Designing a nanobody against a Silanimonas thioredoxin

The target is a thioredoxin from Silanimonas sp., one of a family of small proteins that reduce disulfide bonds. The binder is a 117-residue nanobody, numbered sequentially along its chain rather than by an antibody convention.

Target sequence: MGAIRHLDDRDLPAALAESRGPVLVDFHATWCGPCRSLAPSLDALASETGEQLAVIKVDIDQAPAAANAFGVRSVPTLVLLDGGSVRDVRVGLQSLAQLRSWVGCVLPPSAMARA

Starting nanobody: DVQLVESGGGVVQPGGSLRLSCVASGYTFTLLQMGWYRQAPGKEREKVAHILGGRGTNYADSAKGRFTISRDESKNTVYLQMNSLRPEDTAAYYCRAITLTGFVEYWGQGTLVTVSS

The site is a largely nonpolar surface where two helical stretches, around target L16 and F70, meet a strand carrying V86. At the start, the binder's CDR1 lies against target A69 and F70, its CDR2 reaches from F70 and G71 to the strand, and its CDR3 covers the helices. All structures and outcomes here are computed, and none has been tested by experiment. Each design is made from the best one so far, called the template, and compared with it.

Design 1. The replacements are L to I at position 32 in CDR1, L to I at position 52 in CDR2, and N to Y at position 58, also in CDR2. L32 rests on target A69 and F70, L52 meets target F70, V79 and V86, and N58 grazes target R73. Incorporating all three is predicted to boost affinity, and this design becomes the template. I32 keeps the same partners, I52 trades target V79 for V89, and Y58 lies against R73. Binder Q33 adds a hydrogen bond to the backbone of target N68. An aromatic ring is a good partner for arginine, and isoleucine may fit the nonpolar surface more snugly, but the contributions cannot be separated.

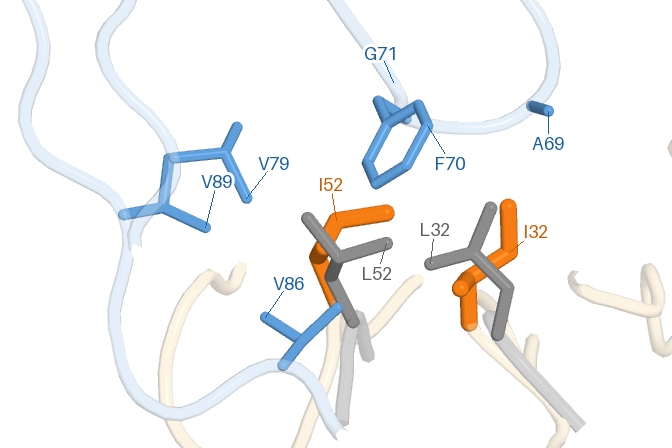
L to I at positions 32 and 52 near target A69, F70, V79, V86 and V89, with old side chains gray, new ones orange and target residues blue. Only one of the repeated predictions is pictured each time, with dashes for its possible hydrogen bonds; the text follows the consensus of the predictions, so the two can differ.

Design 2. F to S at position 29 in CDR1 is combined with E to D at position 105 in CDR3. Neither old residue has a lasting contact with the target. The pair likely makes the nanobody a tighter binder in the model, and both are carried forward. S29 remains clear of the target and D105 only brushes target N68, so the contacts do not explain the gain. In this new template, binder I32 also reaches target V86, Y58 hydrogen-bonds to target R73, and R55 forms a salt bridge with target D88.

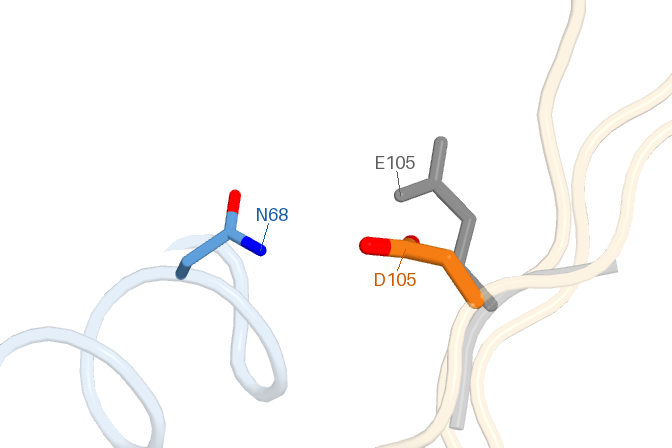
E to D at position 105, beside target N68.

Design 3. This design has L to P at position 31, I to L at position 52 and Y to N at position 58. L31 makes no regular contact, I52 sits against target F70, V86 and V89, and Y58 engages target R73. The combination is predicted to be strongly detrimental to binding, and the template stands. L52 keeps the isoleucine's partners, but N58 scarcely reaches R73, and binder H50 leaves target G71. Losing the tyrosine is a plausible cause, although P31, itself away from the target, could also distort CDR1.

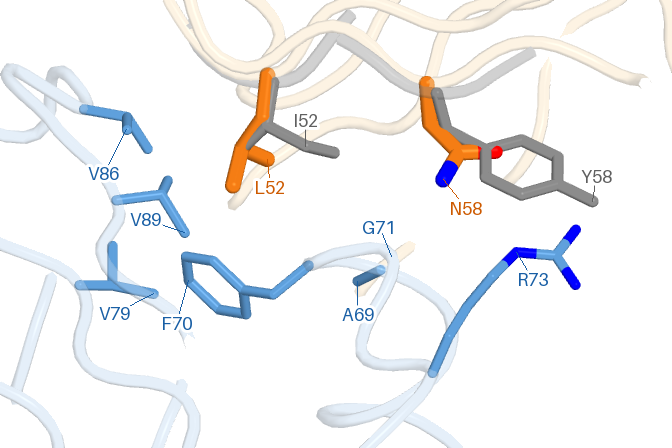
I to L at position 52 and Y to N at position 58, with target F70, G71, R73, V86 and V89.

Design 4. I to M at position 32 accompanies I to P at position 98 in CDR3. Both isoleucines touch target A69, and I32 also meets F70 and V86. Incorporating these is expected to reduce affinity sharply, so neither is kept. The model cannot place the nanobody reliably, leaving no new contacts to read. Proline may bend CDR3 out of shape, or the longer, more flexible methionine may fit poorly against F70.

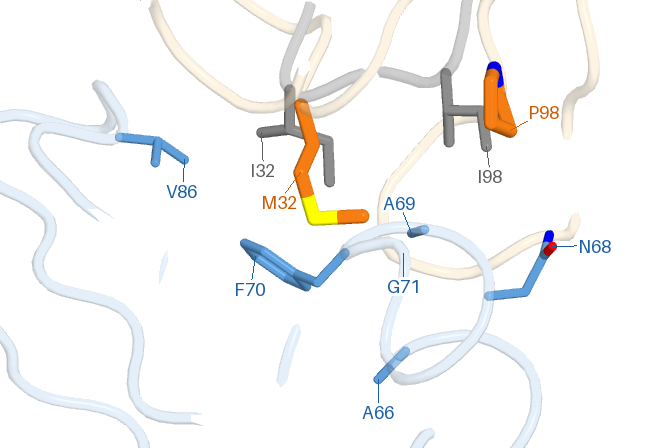
I to M at position 32 and I to P at position 98, laid onto the template's pose near target A69, F70 and V86.

Design 5. The single replacement is R to D at position 96, where the arginine lightly touches target N68. The computed result is a binder neither tighter nor looser, and R96 stays. D96 has no persistent contact, while binder I52 gains one with target G71. That even a charge reversal is tolerated suggests position 96 contributes little to the interface.

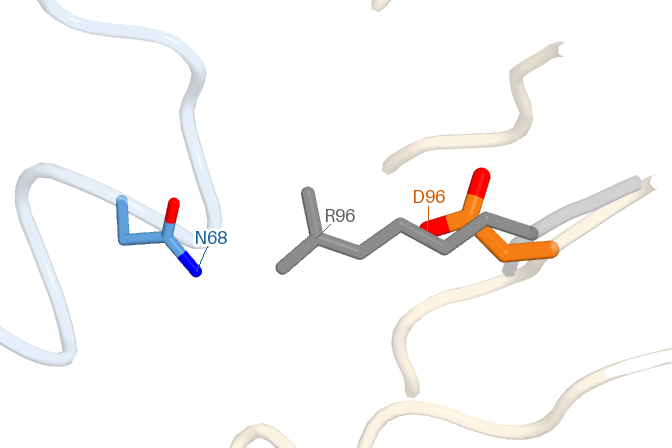
R to D at position 96, near target N68.

Design 6. The replacements are I to L at position 32, R to H at position 96 and F to Y at position 103. I32 contacts target A69, F70 and V86, and R96 skims target N68. F103, in CDR3, nestles among target L12, P13, A65, A66, A69 and F70. Together the changes are likely very harmful to predicted binding, and they are dropped. L32 loses V86, Y103 loses L12, H96 stands clear of the target, and binder I52 loses target V89. A hydroxyl may be unwelcome in the nonpolar hollow between the helices, but the leucine could equally be responsible.

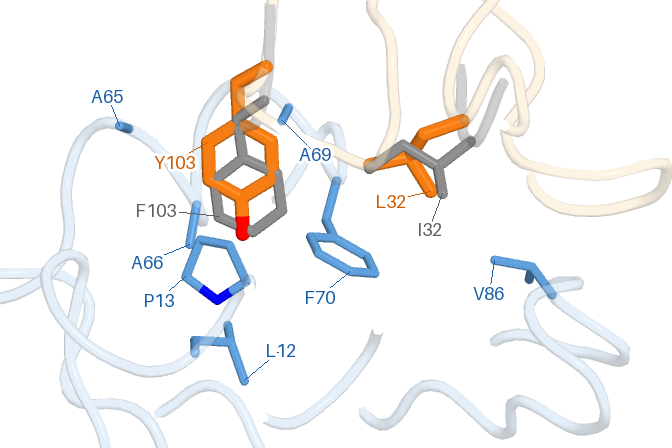
F to Y at position 103 and I to L at position 32, with target L12, P13, A66, A69, F70 and V86.

Design 7. I to L at position 32 is now joined by F to L at position 103 and D to Y at position 105. I32 and F103 flank target A69 and F70, while D105 is at the fringe by target N68. Incorporating this set is predicted to lower affinity greatly, and the template is unchanged. L32 again misses target V86. L103 gains target L16 but gives up L12, A65 and A69, and Y105 makes only glancing contacts. Binder L100 shifts from target L16 to F70 and L81, and the salt bridge to target D88 disappears. Leucine may fill the hollow less completely than phenylalanine, though no single change can be blamed.

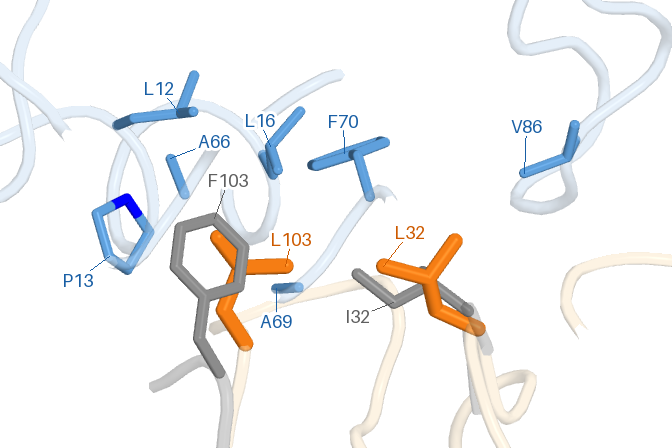
F to L at position 103 and I to L at position 32, with target L12, P13, L16, A69, F70 and V86.

Design 8. This design carries H to N at position 50, R to M at position 55 and I to L at position 98. H50 lies against target G71, R55 pairs with target D88, and I98 touches target A69. These likely make the nanobody a much looser binder in the model, and none is retained. L98 still meets A69, but N50 loses contact, and M55 turns to target F70 and V89. Binder I52 leaves target V86 and V89, and binder I32 leaves A69. Trading a charge pair for another nonpolar side chain may pull CDR2 out of position, although the other replacements could contribute.

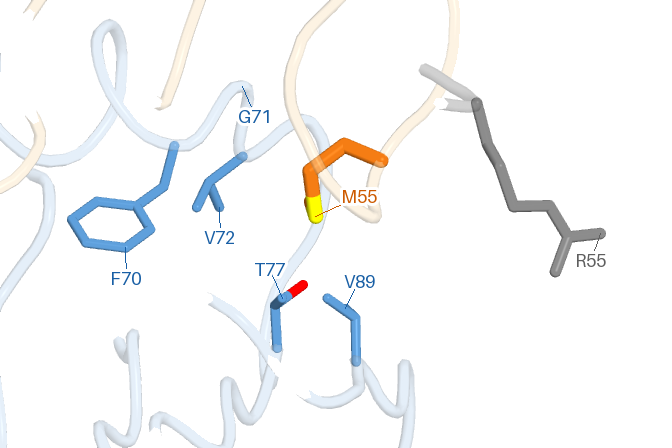
R to M at position 55, with the old binder laid onto the new pose, near target F70, G71 and V89.

Design 9. The replacements are G to K at position 53, I to F at position 98 and L to F at position 100. G53 just reaches target V86, I98 rests on target A69, and L100 lies against target L16 and G84. The set is predicted to be severely detrimental to binding and is discarded. No dependable bound structure emerges. Each change adds bulk close to the target, so crowding is a reasonable explanation.

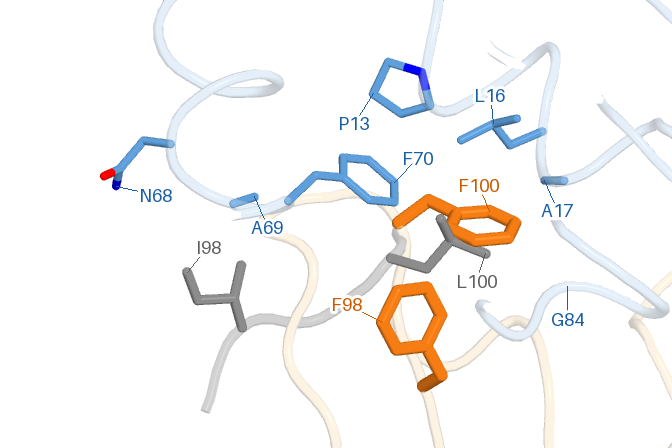
L to F at position 100 and I to F at position 98, with target L16, A69, F70 and G84.

Design 10. T to S at position 30 alters a CDR1 residue in slight contact with target G84 and S85. Incorporating it is expected to leave affinity about the same, and T30 stays. S30 hydrogen-bonds to the backbone of G84. At the edge of an interface, such a bond may do little more than replace one with water.

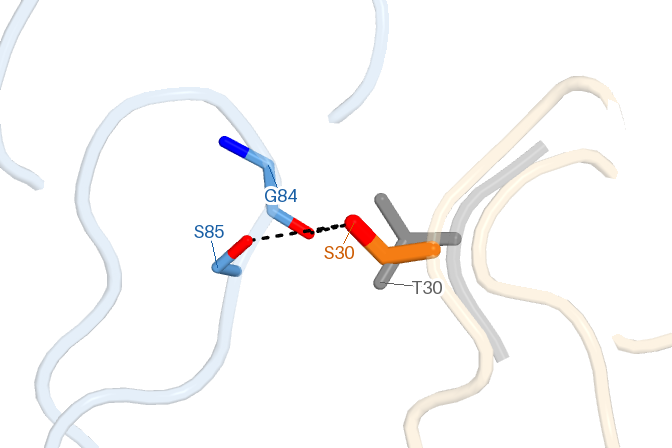
T to S at position 30, beside target G84 and S85.

Design 11. G to S at position 56 changes a CDR2 residue that has no sustained contact with the target. The serine likely gives a tighter binder in the model, and this design becomes the template. S56 rests against target V89. The gain, attributable here to one replacement, probably comes from a small side chain extending the interface along the strand. Removing a glycine may also steady the loop.

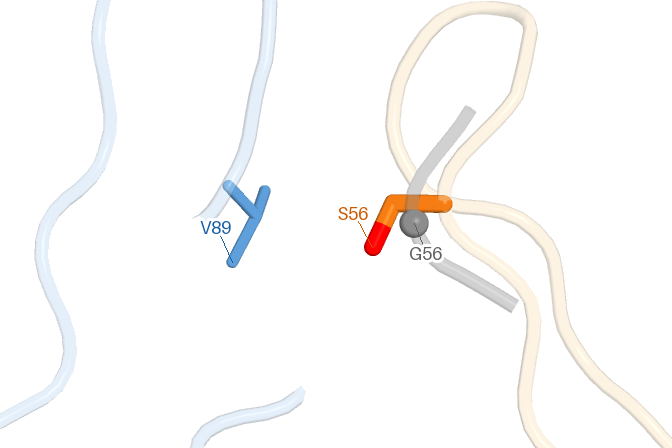
G to S at position 56, beside target V89.

Design 12. L to F at position 100 is made alone, at the residue that meets target L16 and G84. It is predicted to be highly unfavorable for binding, so L100 remains. The model finds no convincing placement for the nanobody. The rigid ring is probably too large for this spot, and this replacement could by itself account for the outcome of design 9.

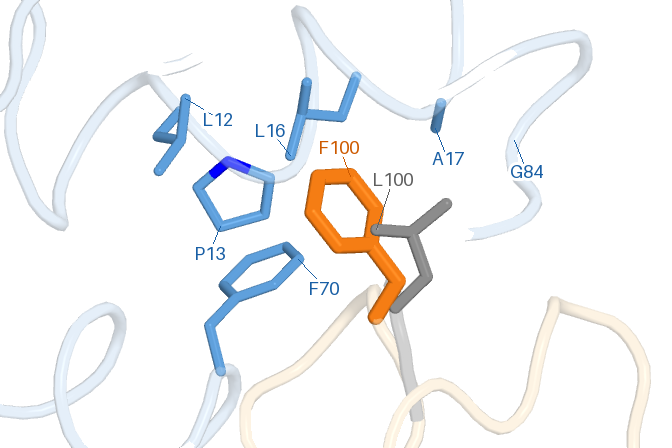
L to F at position 100, laid onto the template's pose near target L16, F70 and G84.

Design 13. L to Q at position 100 puts a different side chain at the same contact with target L16 and G84. Incorporating it is predicted to reduce affinity steeply, and the template again stands. Here too the bound arrangement is uncertain. Glutamine is near leucine in size, but its amide is costly to bury against nonpolar groups. With design 12, this suggests that the position needs both moderate size and a hydrophobic surface.

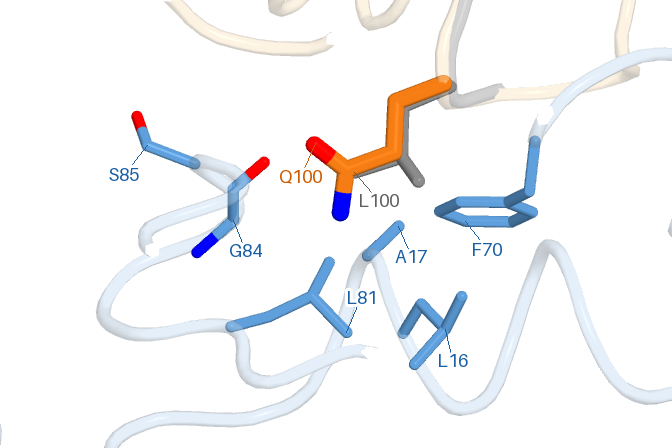
L to Q at position 100, laid onto the template's pose near target L16, L81 and G84.

Design 14. G to V at position 53 is paired with S to M at position 56. G53 grazes target V86, and S56 touches target V89. The pair likely makes a far looser binder in the model and is not kept. V53 contacts target S85 and forms a backbone hydrogen bond with V86, while M56 still meets V89. However, binder I52 loses V89, R55 loses its salt bridge to target D88, and L100 loses target G84. The added bulk at one or both positions may displace CDR2, costing more than the new contacts supply.

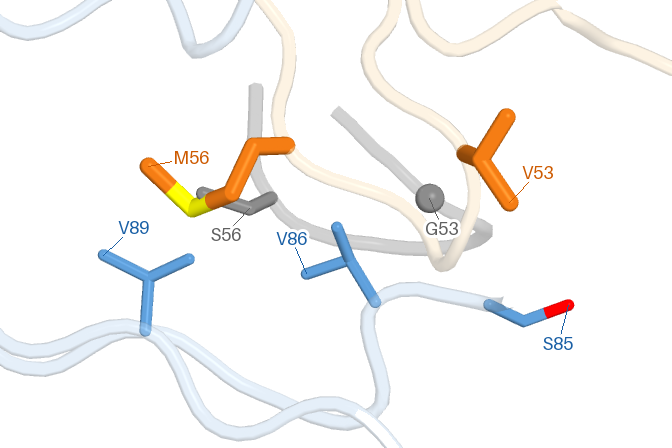
S to M at position 56 and G to V at position 53, with target S85, V86 and V89.

Design 15. T to S at position 30 is tried in the template that now carries S56, where T30 still skims target G84 and S85. It is likely neutral for predicted binding, and the threonine is retained. S30 forms the same bond to the G84 backbone as in design 10, reinforcing the inference that this bond adds little.

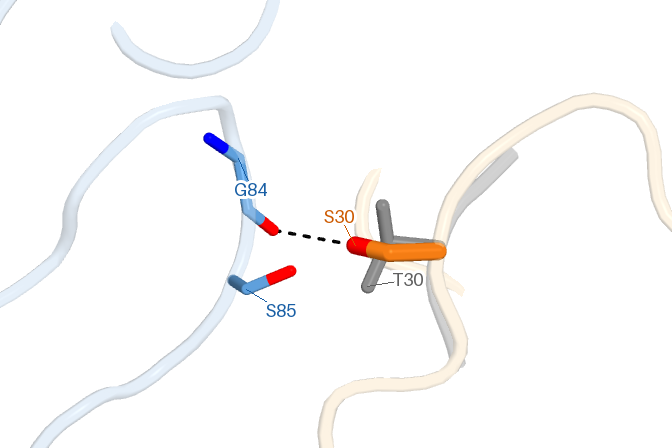
T to S at position 30 in the S56 template, beside target G84 and S85.

Design 16. T to D at position 101 changes a CDR3 residue that brushes target A17. Incorporating it is not expected to alter affinity appreciably, and the template is kept. D101 has no lasting contact. Although it neighbors binder L100, this side chain probably faces solvent, where a charge is easily accommodated.

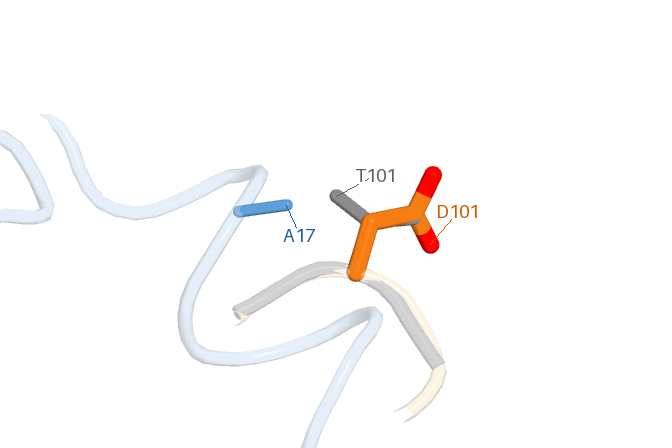
T to D at position 101, near target A17.

Design 17. The replacements are T to D at position 30, I to L at position 32 and R to T at position 55. T30 borders target G84 and S85, I32 meets target A69, F70 and V86, and R55 pairs with target D88. The modelled result is a much looser binder, and all three are dropped. D30 hydrogen-bonds to S85, but L32 misses V86 and T55 makes no steady contact. Binder I52 and L100 also lose target V89 and L16, respectively. The lost salt bridge and the leucine are both suspects. Every return to L32 has accompanied a large predicted loss, though always alongside other changes.

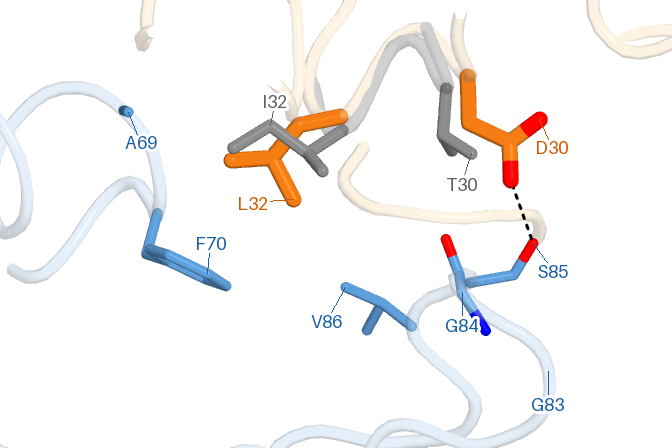
I to L at position 32 and T to D at position 30, with target A69, F70, G84, S85 and V86.

Design 18. R to Y at position 96 replaces the arginine that lightly touches target N68. It is predicted to be neutral for binding, and R96 stays. Y96 does not engage the target, while binder T30 gains a hydrogen bond to the backbone of target G84. As in design 5, position 96 seems too peripheral to matter much.

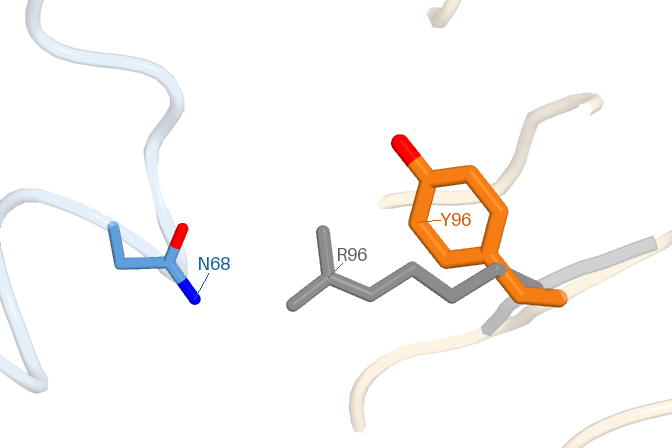
R to Y at position 96, near target N68.

Design 19. S to T at position 56 adds a methyl group to the residue resting against target V89. Incorporating it is expected to leave affinity essentially unchanged, so S56 is kept. T56 maintains the V89 contact while binder I52 loses its own. Either small side chain appears able to cover this part of the strand.

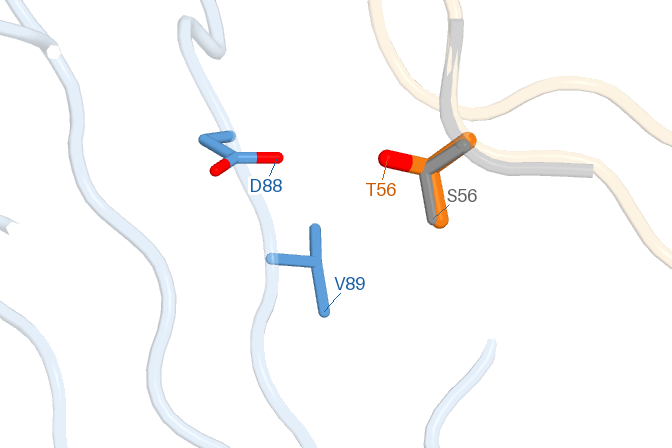
S to T at position 56, with target D88 and V89.

The best overall is design 11, which has a confidently modelled interface and is predicted to bind far better than the starting nanobody. It carries F to S at position 29, L to I at positions 32 and 52, G to S at position 56, N to Y at position 58 and E to D at position 105.

Final nanobody: DVQLVESGGGVVQPGGSLRLSCVASGYTSTLIQMGWYRQAPGKEREKVAHIIGGRSTYYADSAKGRFTISRDESKNTVYLQMNSLRPEDTAAYYCRAITLTGFVDYWGQGTLVTVSS

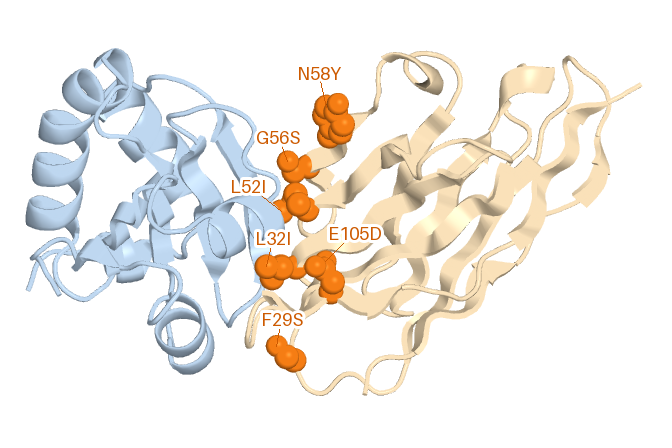
The final complex, with the target pale blue, the binder pale orange and the side chains that differ from the start as orange spheres.

Against this target, the predictions favor closely fitted nonpolar side chains around A69 and F70. Binder I32 and I52 link target F70 to the strand, I98 covers target A69, and F103 fills the hollow between the helices. The clearest requirement is at binder position 100, against target L16 and G84, where leucine is strongly preferred to either phenylalanine or glutamine.

Around this core, the predictions favor a small side chain, serine or threonine, at binder position 56 beside target V89. The best design also has Q33 bonding to the backbone of target N68 and A69, R55 paired with target D88, and Y58 against target R73. Binder positions 96 and 101 tolerate the single replacements tried, and serine at 30 adds a hydrogen bond without predicted benefit.

The changes to avoid, beyond those at position 100, are inferred from designs with several replacements and are therefore less certain. They are leucine or methionine at 32, a side chain at 53, proline at 31 or 98, tyrosine or leucine at 103, and loss of R55 or Y58. Overall, the predictions favor preserving the fit of the nonpolar core and extending it with modest additions at the edge.